Side-chain recognition between a minibinder and Cas2

The target, CRISPR-associated endoribonuclease Cas2 from a Planctomycetaceae bacterium: MSVWIAAYDIADDKRRSRVASVLLRLGQRIQDSVFVLHLEPEDLPALRLELGAELARDDLFDLYPVDQRGHRSQWRWQRPIDEYNPVIDLD

The starting binder, 66 residues in three helices: SEEEKIEEGKKVMRFLKSLFDKEMGDSPEKKESLREPFKIVLRIFSRQYSPKVVEEVKKEAKRILS

Here is the predicted structure of the unmutated complex.
């Protein structure tokens, strides 16, 4: 069992509710759009398929492992194109 | 209110810090590993909250990473 951060921005109420329901089975909400999840590594492919069935092209969804060995295993929902956003620049 | 959103956002950043402290201990990679979750959350907040709220939450993230 490993710990993950899930965060999303989904405009559609129906899709948002369905995604939240999936995440509530796997962990707990810490903010309106941010969850802490507990996942086994073998469950990740099935989760990505389930989320992909709900997410639309413009939805944001990220999974990030809380583990020094798993940080390169993050999963980001397919977003088109490089997008500069100075708001998130922490450097 | 904006003040409530600011405090909620800062609590998320502090919670993330405590979670990485617990899971990674004194790992030299901890701050670098925490940077991306902070960016992820700030990107989400930038779509949901006013620039004022986002900037104040960003300040907390920078403080934690300093």
């Amino acid at each position: 069992m490993s710990v993950w951060i899930a965060a999303y921005d989904i405009a559609d109420d129906k899709r948002r509710s369905r995604v939240a329901s999936v995440l509530l089975r796997l962990g707990q909400r810490i903010q309106d759009s941010v969850f802490v999840l507990h996942l086994e590594p073998e469950d990740l492919p099935a989760l990505r398929l389930e989320l992909g069935a709900e997410l639309a092209r413009d939805d944001l969804f990220d999974l990030y492992p809380v583990d020094q060995r798993g940080h390169r295993s993050q999963w980001r929902w397919q977003r088109p194109i490089d997008e500069y956003n100075p708001v998130i620049d922490l450097d | 209110s904006e003040e409530e959103k600011i405090e909620e956002g800062k609590k998320v950043m502090r919670f993330l810090k405590s979670l990485f402290d617990k899971e990674m201990g004194d790992s030299p990679e901890k701050k670098e590993s925490l940077r991306e979750p902070f960016k992820i959350v700030l990107r989400i907040f930038s779509r949901q909250y006013s620039p004022k709220v986002v900037e104040e939450v960003k300040k907390e993230a920078k403080r934690i990473l300093s």

The site combines strands and loops. Binder helix 1 lies against the target's nonpolar V3, I5, I30, V36 and V66. Helix 2 crosses target Y64 and L60 and reaches a polar region around target D9 and S33, while helices 2 and 3 together hold the target's C-terminal tail around L90. All structures and outcomes here are computed rather than measured, with each effect judged by comparing predicted interfaces.

Trial 1. With the binder mutations L19→K + E36→M, predicted binding is greatly reduced relative to the starting design. Binder L19 rests on target V3, V36 and V66, while binder E36 touches target Y64 and forms a salt bridge with R76. The variant cannot be placed reliably. Burying a charged lysine among valines is a plausible cause, although this trial does not separate the two mutations.

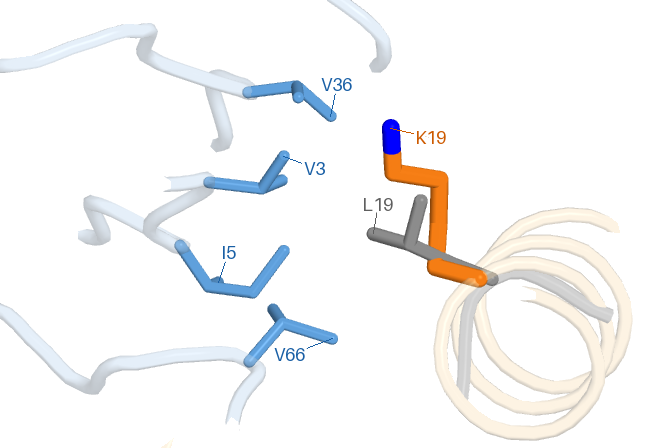
Binder L19→K laid onto the earlier pose, with the old side chain gray, the new one orange, and target V3, I5, V36 and V66 blue. These views use one predicted model apiece and draw its polar contacts as dashes; the text follows the consensus of the predictions, so the two can differ.

Trial 2. R47→K makes predicted binding weaker. In helix 2, either side chain lies against target D9 and L60, but only arginine forms a salt bridge with D9. Binder K58 also loses hydrogen bonds to the backbone of the target's tail. Positive charge alone seems insufficient, perhaps because lysine lacks the reach and hydrogen-bonding geometry of the guanidinium group.

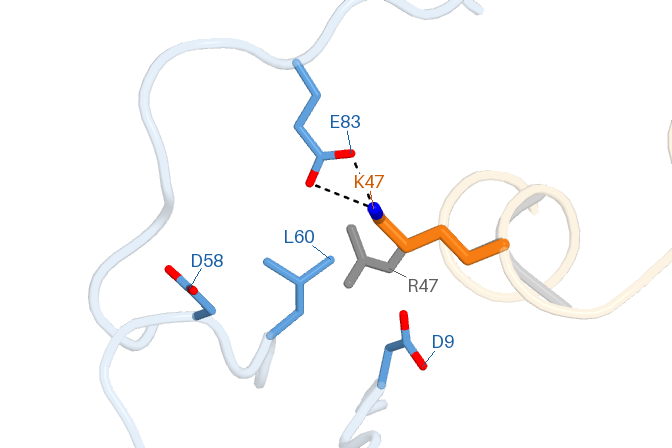
Binder R47→K beside target D9, D58, L60 and E83.

Trial 3. F20→L + A61→M leaves predicted binding essentially unchanged, and the starting design stays. Leucine in helix 1 preserves the contact with target V66, and methionine in helix 3 reaches target L90, which alanine only grazed. Meanwhile binder L19 loses target V66 and binder F38 loses target L90, so gains and losses may cancel.

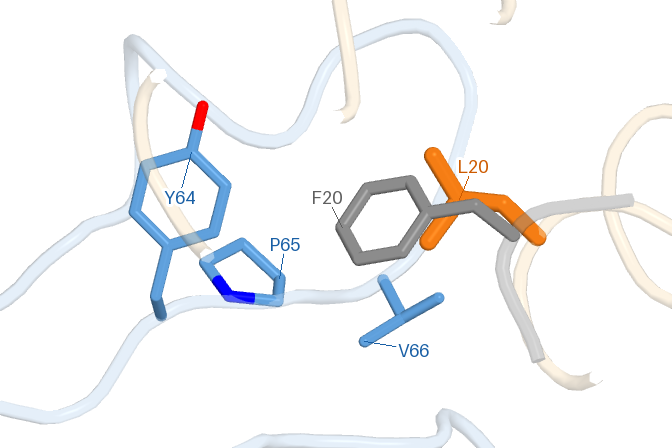
Binder F20→L with target Y64, P65 and V66.

Trial 4. S33→N improves predicted binding, and the variant becomes the best design so far. This helix 2 position keeps its backbone hydrogen bond to target Y64 and gains a hydrogen bond to the backbone of target D67. The longer amide side chain probably bridges a gap to the target loop that the serine hydroxyl cannot span.

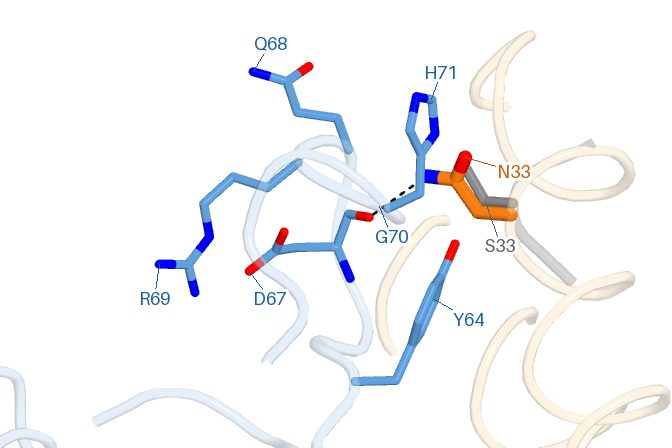
Binder S33→N near target Y64 and the loop from D67 to H71.

Trial 5. R35→K + K39→P, made on the N33 design, is expected to reduce affinity. Lysine at binder position 35 gives up arginine's salt bridge with target D91 and finds no lasting partner. Proline at 39 retains target L90 and adds V87, but binder E36 loses its salt bridge with target R76. Proline lacks a backbone NH and may disturb helix 2, though either mutation could contribute.

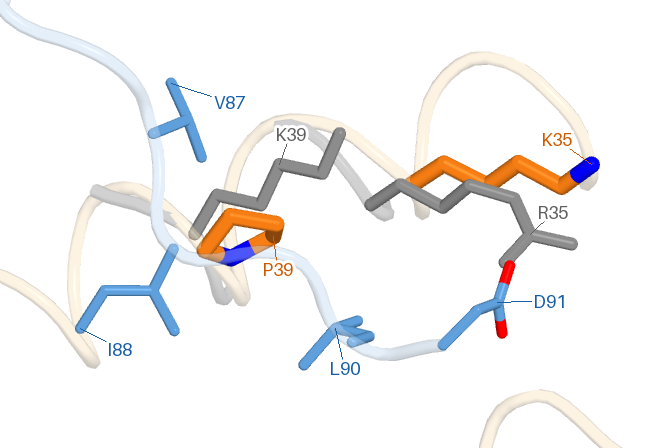
Binder R35→K + K39→P with target V87, I88, L90 and D91.

Trial 6. After L19→Y, predicted binding is much weaker. Leucine in helix 1 fits against target V3, V36 and V66, whereas the tyrosine variant has no dependable bound arrangement. This single mutation shows that position 19 is sensitive in its own right. The valine cluster probably has too little room for the ring and no partner for its hydroxyl.

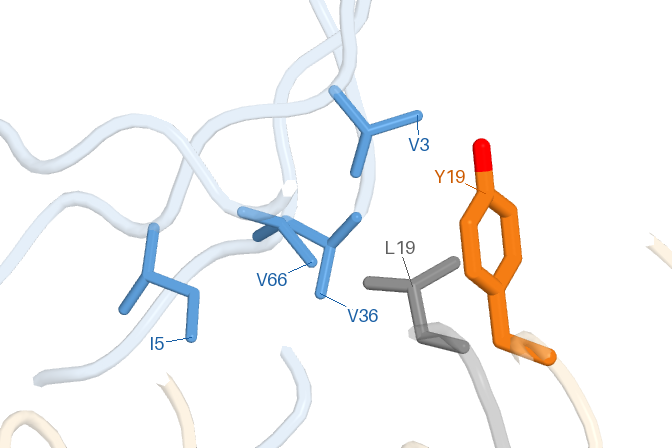
Binder L19→Y with target V3, I5, V36 and V66.

Trial 7. L65→R has no appreciable effect on predicted binding and is not kept. This helix 3 position exchanges nonpolar contact with target L90 for a salt bridge with the neighbouring D91. The target's tail offers both kinds of partner, and the exchange appears to be roughly even.

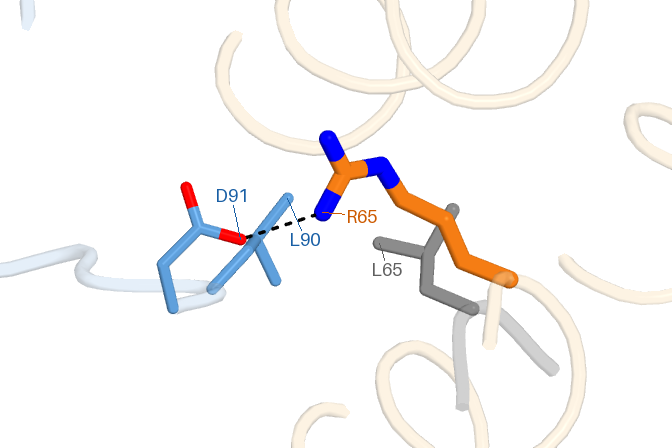
Binder L65→R next to target L90 and D91.

Trial 8. With E36→M + R47→N, predicted binding is about the same, and neither mutation is retained. Methionine stays against target Y64 but cannot form glutamate's salt bridge with target R76. Asparagine replaces arginine's packing and salt bridge with a hydrogen bond to target D9. Neither salt bridge seems indispensable, and the tolerance of methionine here points to L19→K as the likelier cause of the loss in trial 1.

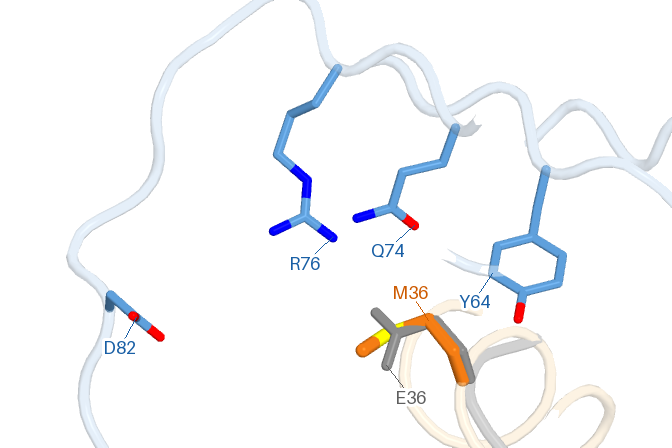
Binder E36→M with target Y64, Q74, R76 and D82.

Trial 9. Q48→D is expected to reduce affinity sharply. Glutamine, at the end of helix 2, hydrogen bonds to target D9. Aspartate cannot donate that bond and instead puts a negative charge beside the target's carboxylate. Turning an attraction into a repulsion probably explains much of the effect, and binder R43 and R47 also lose contact with target L60.

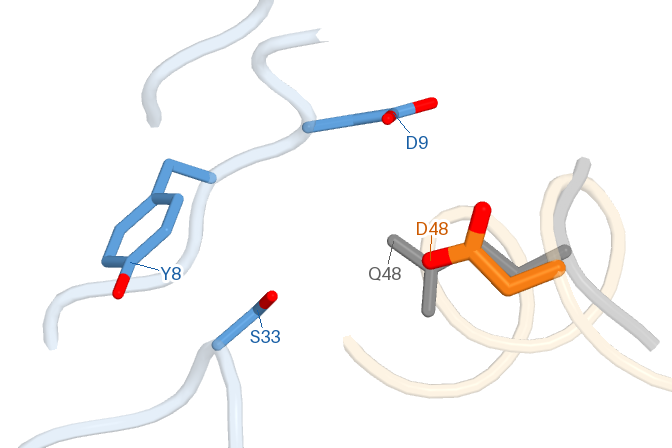
Binder Q48→D beside target Y8, D9 and S33.

Trial 10. For F20→Y, predicted binding is effectively unchanged, so phenylalanine stays. In the best design so far, its ring touches target Y64 and V66, while tyrosine keeps only V66. Together with the leucine of trial 3, this suggests some latitude in which side chain covers that valine.

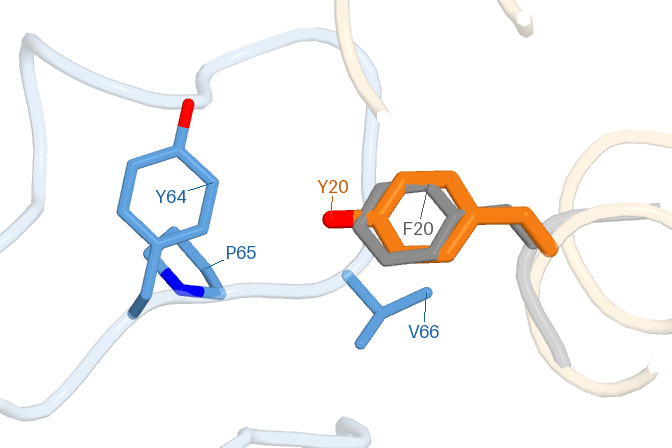
Binder F20→Y with target Y64, P65 and V66.

Trial 11. L19→F + E36→F gives far weaker predicted binding. The binder shifts on the target. Its F19 keeps target V3 but trades V36 and V66 for H38, and its F36 leaves target Y64 and R76 for V66, D67, Q68 and H71. Binder L16 also loses target I5. A ring too bulky for position 19 would agree with trial 6, although the second phenylalanine may share the responsibility.

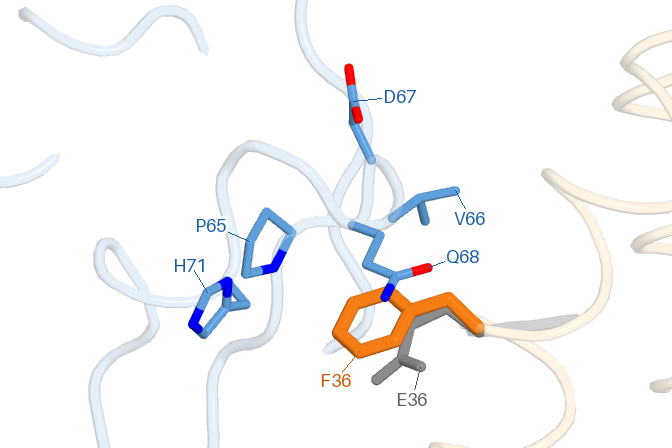
Binder E36→F with target V66, D67, Q68 and H71, the old binder laid onto the new pose.

Trial 12. P37→R + R47→K greatly reduces predicted binding. Binder P37 originally sits on target Y64, and binder R47 pairs with target D9; the variant's placement is too uncertain to assign contacts. R47→K alone cost less in trial 2, on the starting design, which suggests that a long, charged residue at position 37 adds a penalty of its own.

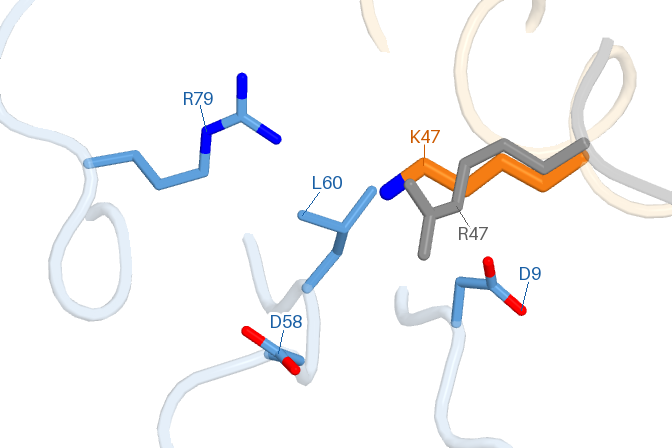
Binder R47→K laid onto the earlier pose, with target D9, D58, L60 and R79.

Trial 13. R35→F leaves predicted binding about level and is not adopted. The salt bridge to target D91 gives way to packing against target L90, the reverse of the exchange in trial 7. That bridge is apparently replaceable, at least when another contact with the tail takes its place.

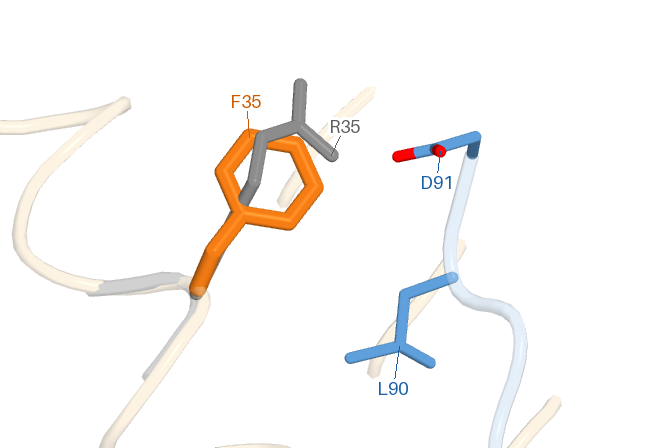
Binder R35→F near target L90 and D91.

Trial 14. With G9→L + P37→L, predicted binding is stronger, and both mutations join N33 in the best design so far. In helix 1, leucine reaches target Q31 where glycine had no stable contact. In helix 2, leucine keeps proline's contact with target Y64 and extends to I5. The gain comes despite loss of the salt bridge between binder E36 and target R76. Added packing and leucine's greater helix propensity could both help, but neither mutation can be credited separately.

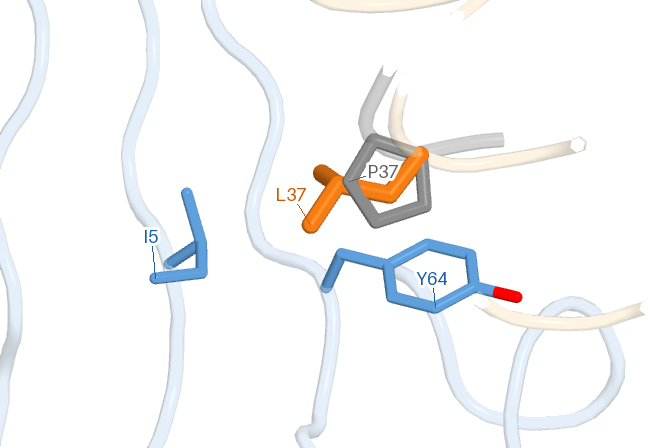
Binder P37→L with target I5 and Y64.

Trial 15. F20→W + R47→Q, made on this new design, is expected to reduce affinity substantially. Tryptophan keeps target V66 but swaps Y64 for V3, while binder L19 and M24 lose their hold on target V66. Glutamine abandons arginine's contacts with target D9 and L60 and, unlike asparagine in trial 8, forms no persistent hydrogen bond. Crowding along helix 1, the missing polar link, or both may be responsible.

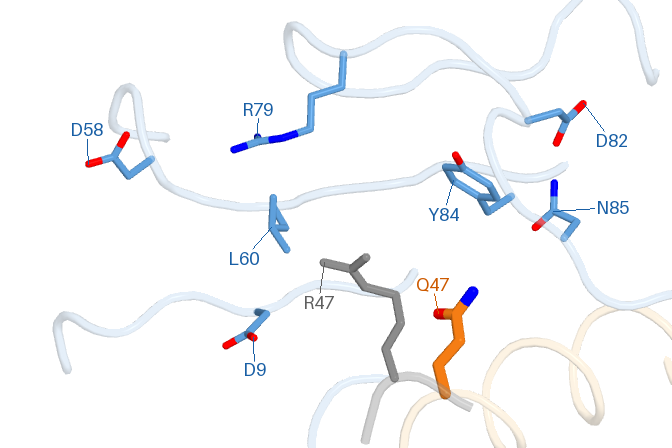
Binder R47→Q with surrounding target residues, including D9, D58, L60 and R79.

Trial 16. R43→F makes predicted binding much weaker. This helix 2 arginine lies against target L60, close to the like charge of target R76. Phenylalanine removes that possible repulsion but contacts target P86 instead, and the binder moves, breaking the salt bridge from its K5 to target D32 and the contact from its L9 to target Q31. The flexible arginine may support an orientation that a rigid ring cannot.

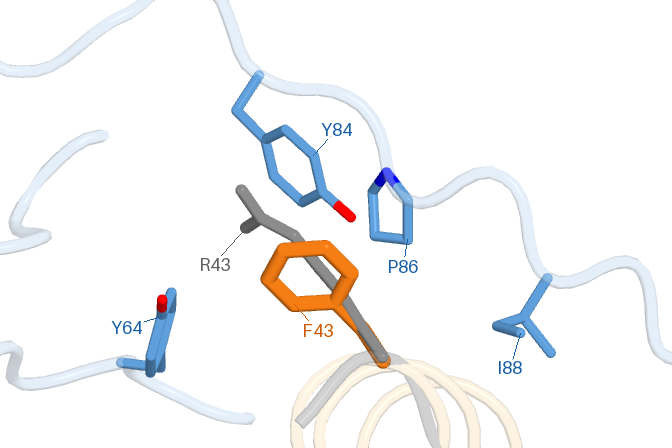
Binder R43→F with target Y64, Y84, P86 and I88, the old binder laid onto the new pose.

Trial 17. After E23→V, predicted binding is practically unchanged, and glutamate remains. Glutamate in helix 1 touches target V3 and V66, whereas the shorter valine reaches only V66. Its nonpolar character may offset the lost contact, or the position may simply contribute little.

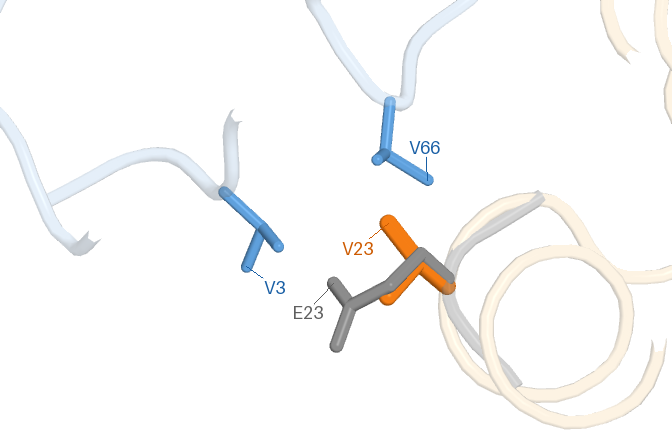
Binder E23→V beside target V3 and V66.

Trial 18. S27→T + K39→E makes no clear difference to predicted binding and is not carried forward. At binder loop position 27, serine and threonine alike only brush target Q68. Glutamate at 39 loses lysine's packing on target I88 and L90, but binder E36 gains hydrogen bonds to target Y64 and H71, which may compensate.

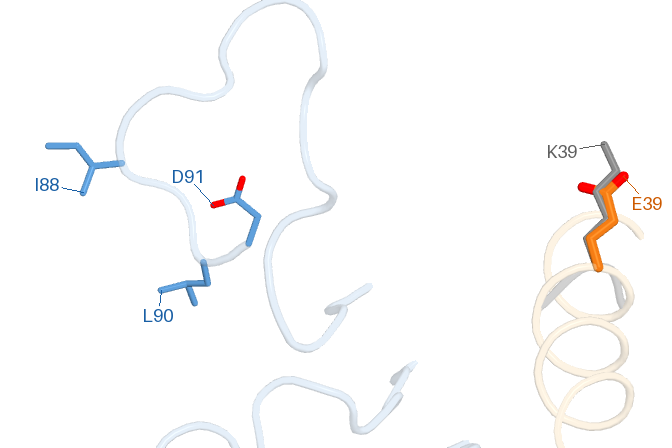
Binder K39→E with target I88, L90 and D91.

The best design overall carries G9→L + S33→N + P37→L, and its predicted binding is far stronger than that of the start. Its sequence is: SEEEKIEELKKVMRFLKSLFDKEMGDSPEKKENLRELFKIVLRIFSRQYSPKVVEEVKKEAKRILS

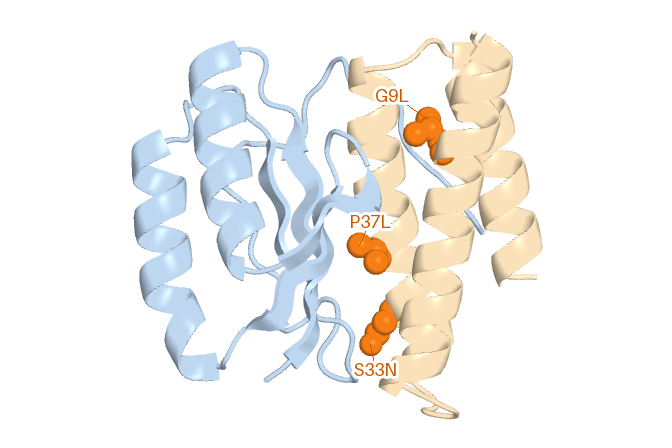
The final complex, with the target pale blue, the binder pale orange and the side chains that differ from the start as orange spheres.

For this target, the predictions favor aliphatic side chains of moderate size over the strands. Binder position 19 needs the kind of fit leucine gives against target V3, V36 and V66. Leucines at binder positions 9 and 37, tested as a pair, extend the packing to target Q31 and I5. Position 20 can cover target V66 with phenylalanine, tyrosine or, apparently, leucine.

Around this packing, the predictions favor well-placed hydrogen-bond donors: asparagine at binder position 33 for the backbone of target D67, and glutamine at 48 and arginine at 47 for target D9. Asparagine at 47, which still bonds to D9, is tolerated in one combination. Arginine is preferred to phenylalanine at binder position 43, beside target L60. Binder positions 35 and 65 are more permissive, accepting either nonpolar contact with target L90 or a salt bridge with D91.

The clearest things to avoid are tyrosine at binder position 19, phenylalanine at 43 and a negative charge at 48. On the less certain evidence of paired mutations, the predictions also disfavor lysine or phenylalanine at 19, arginine at 37, proline at 39, and tryptophan at 20 combined with glutamine at 47.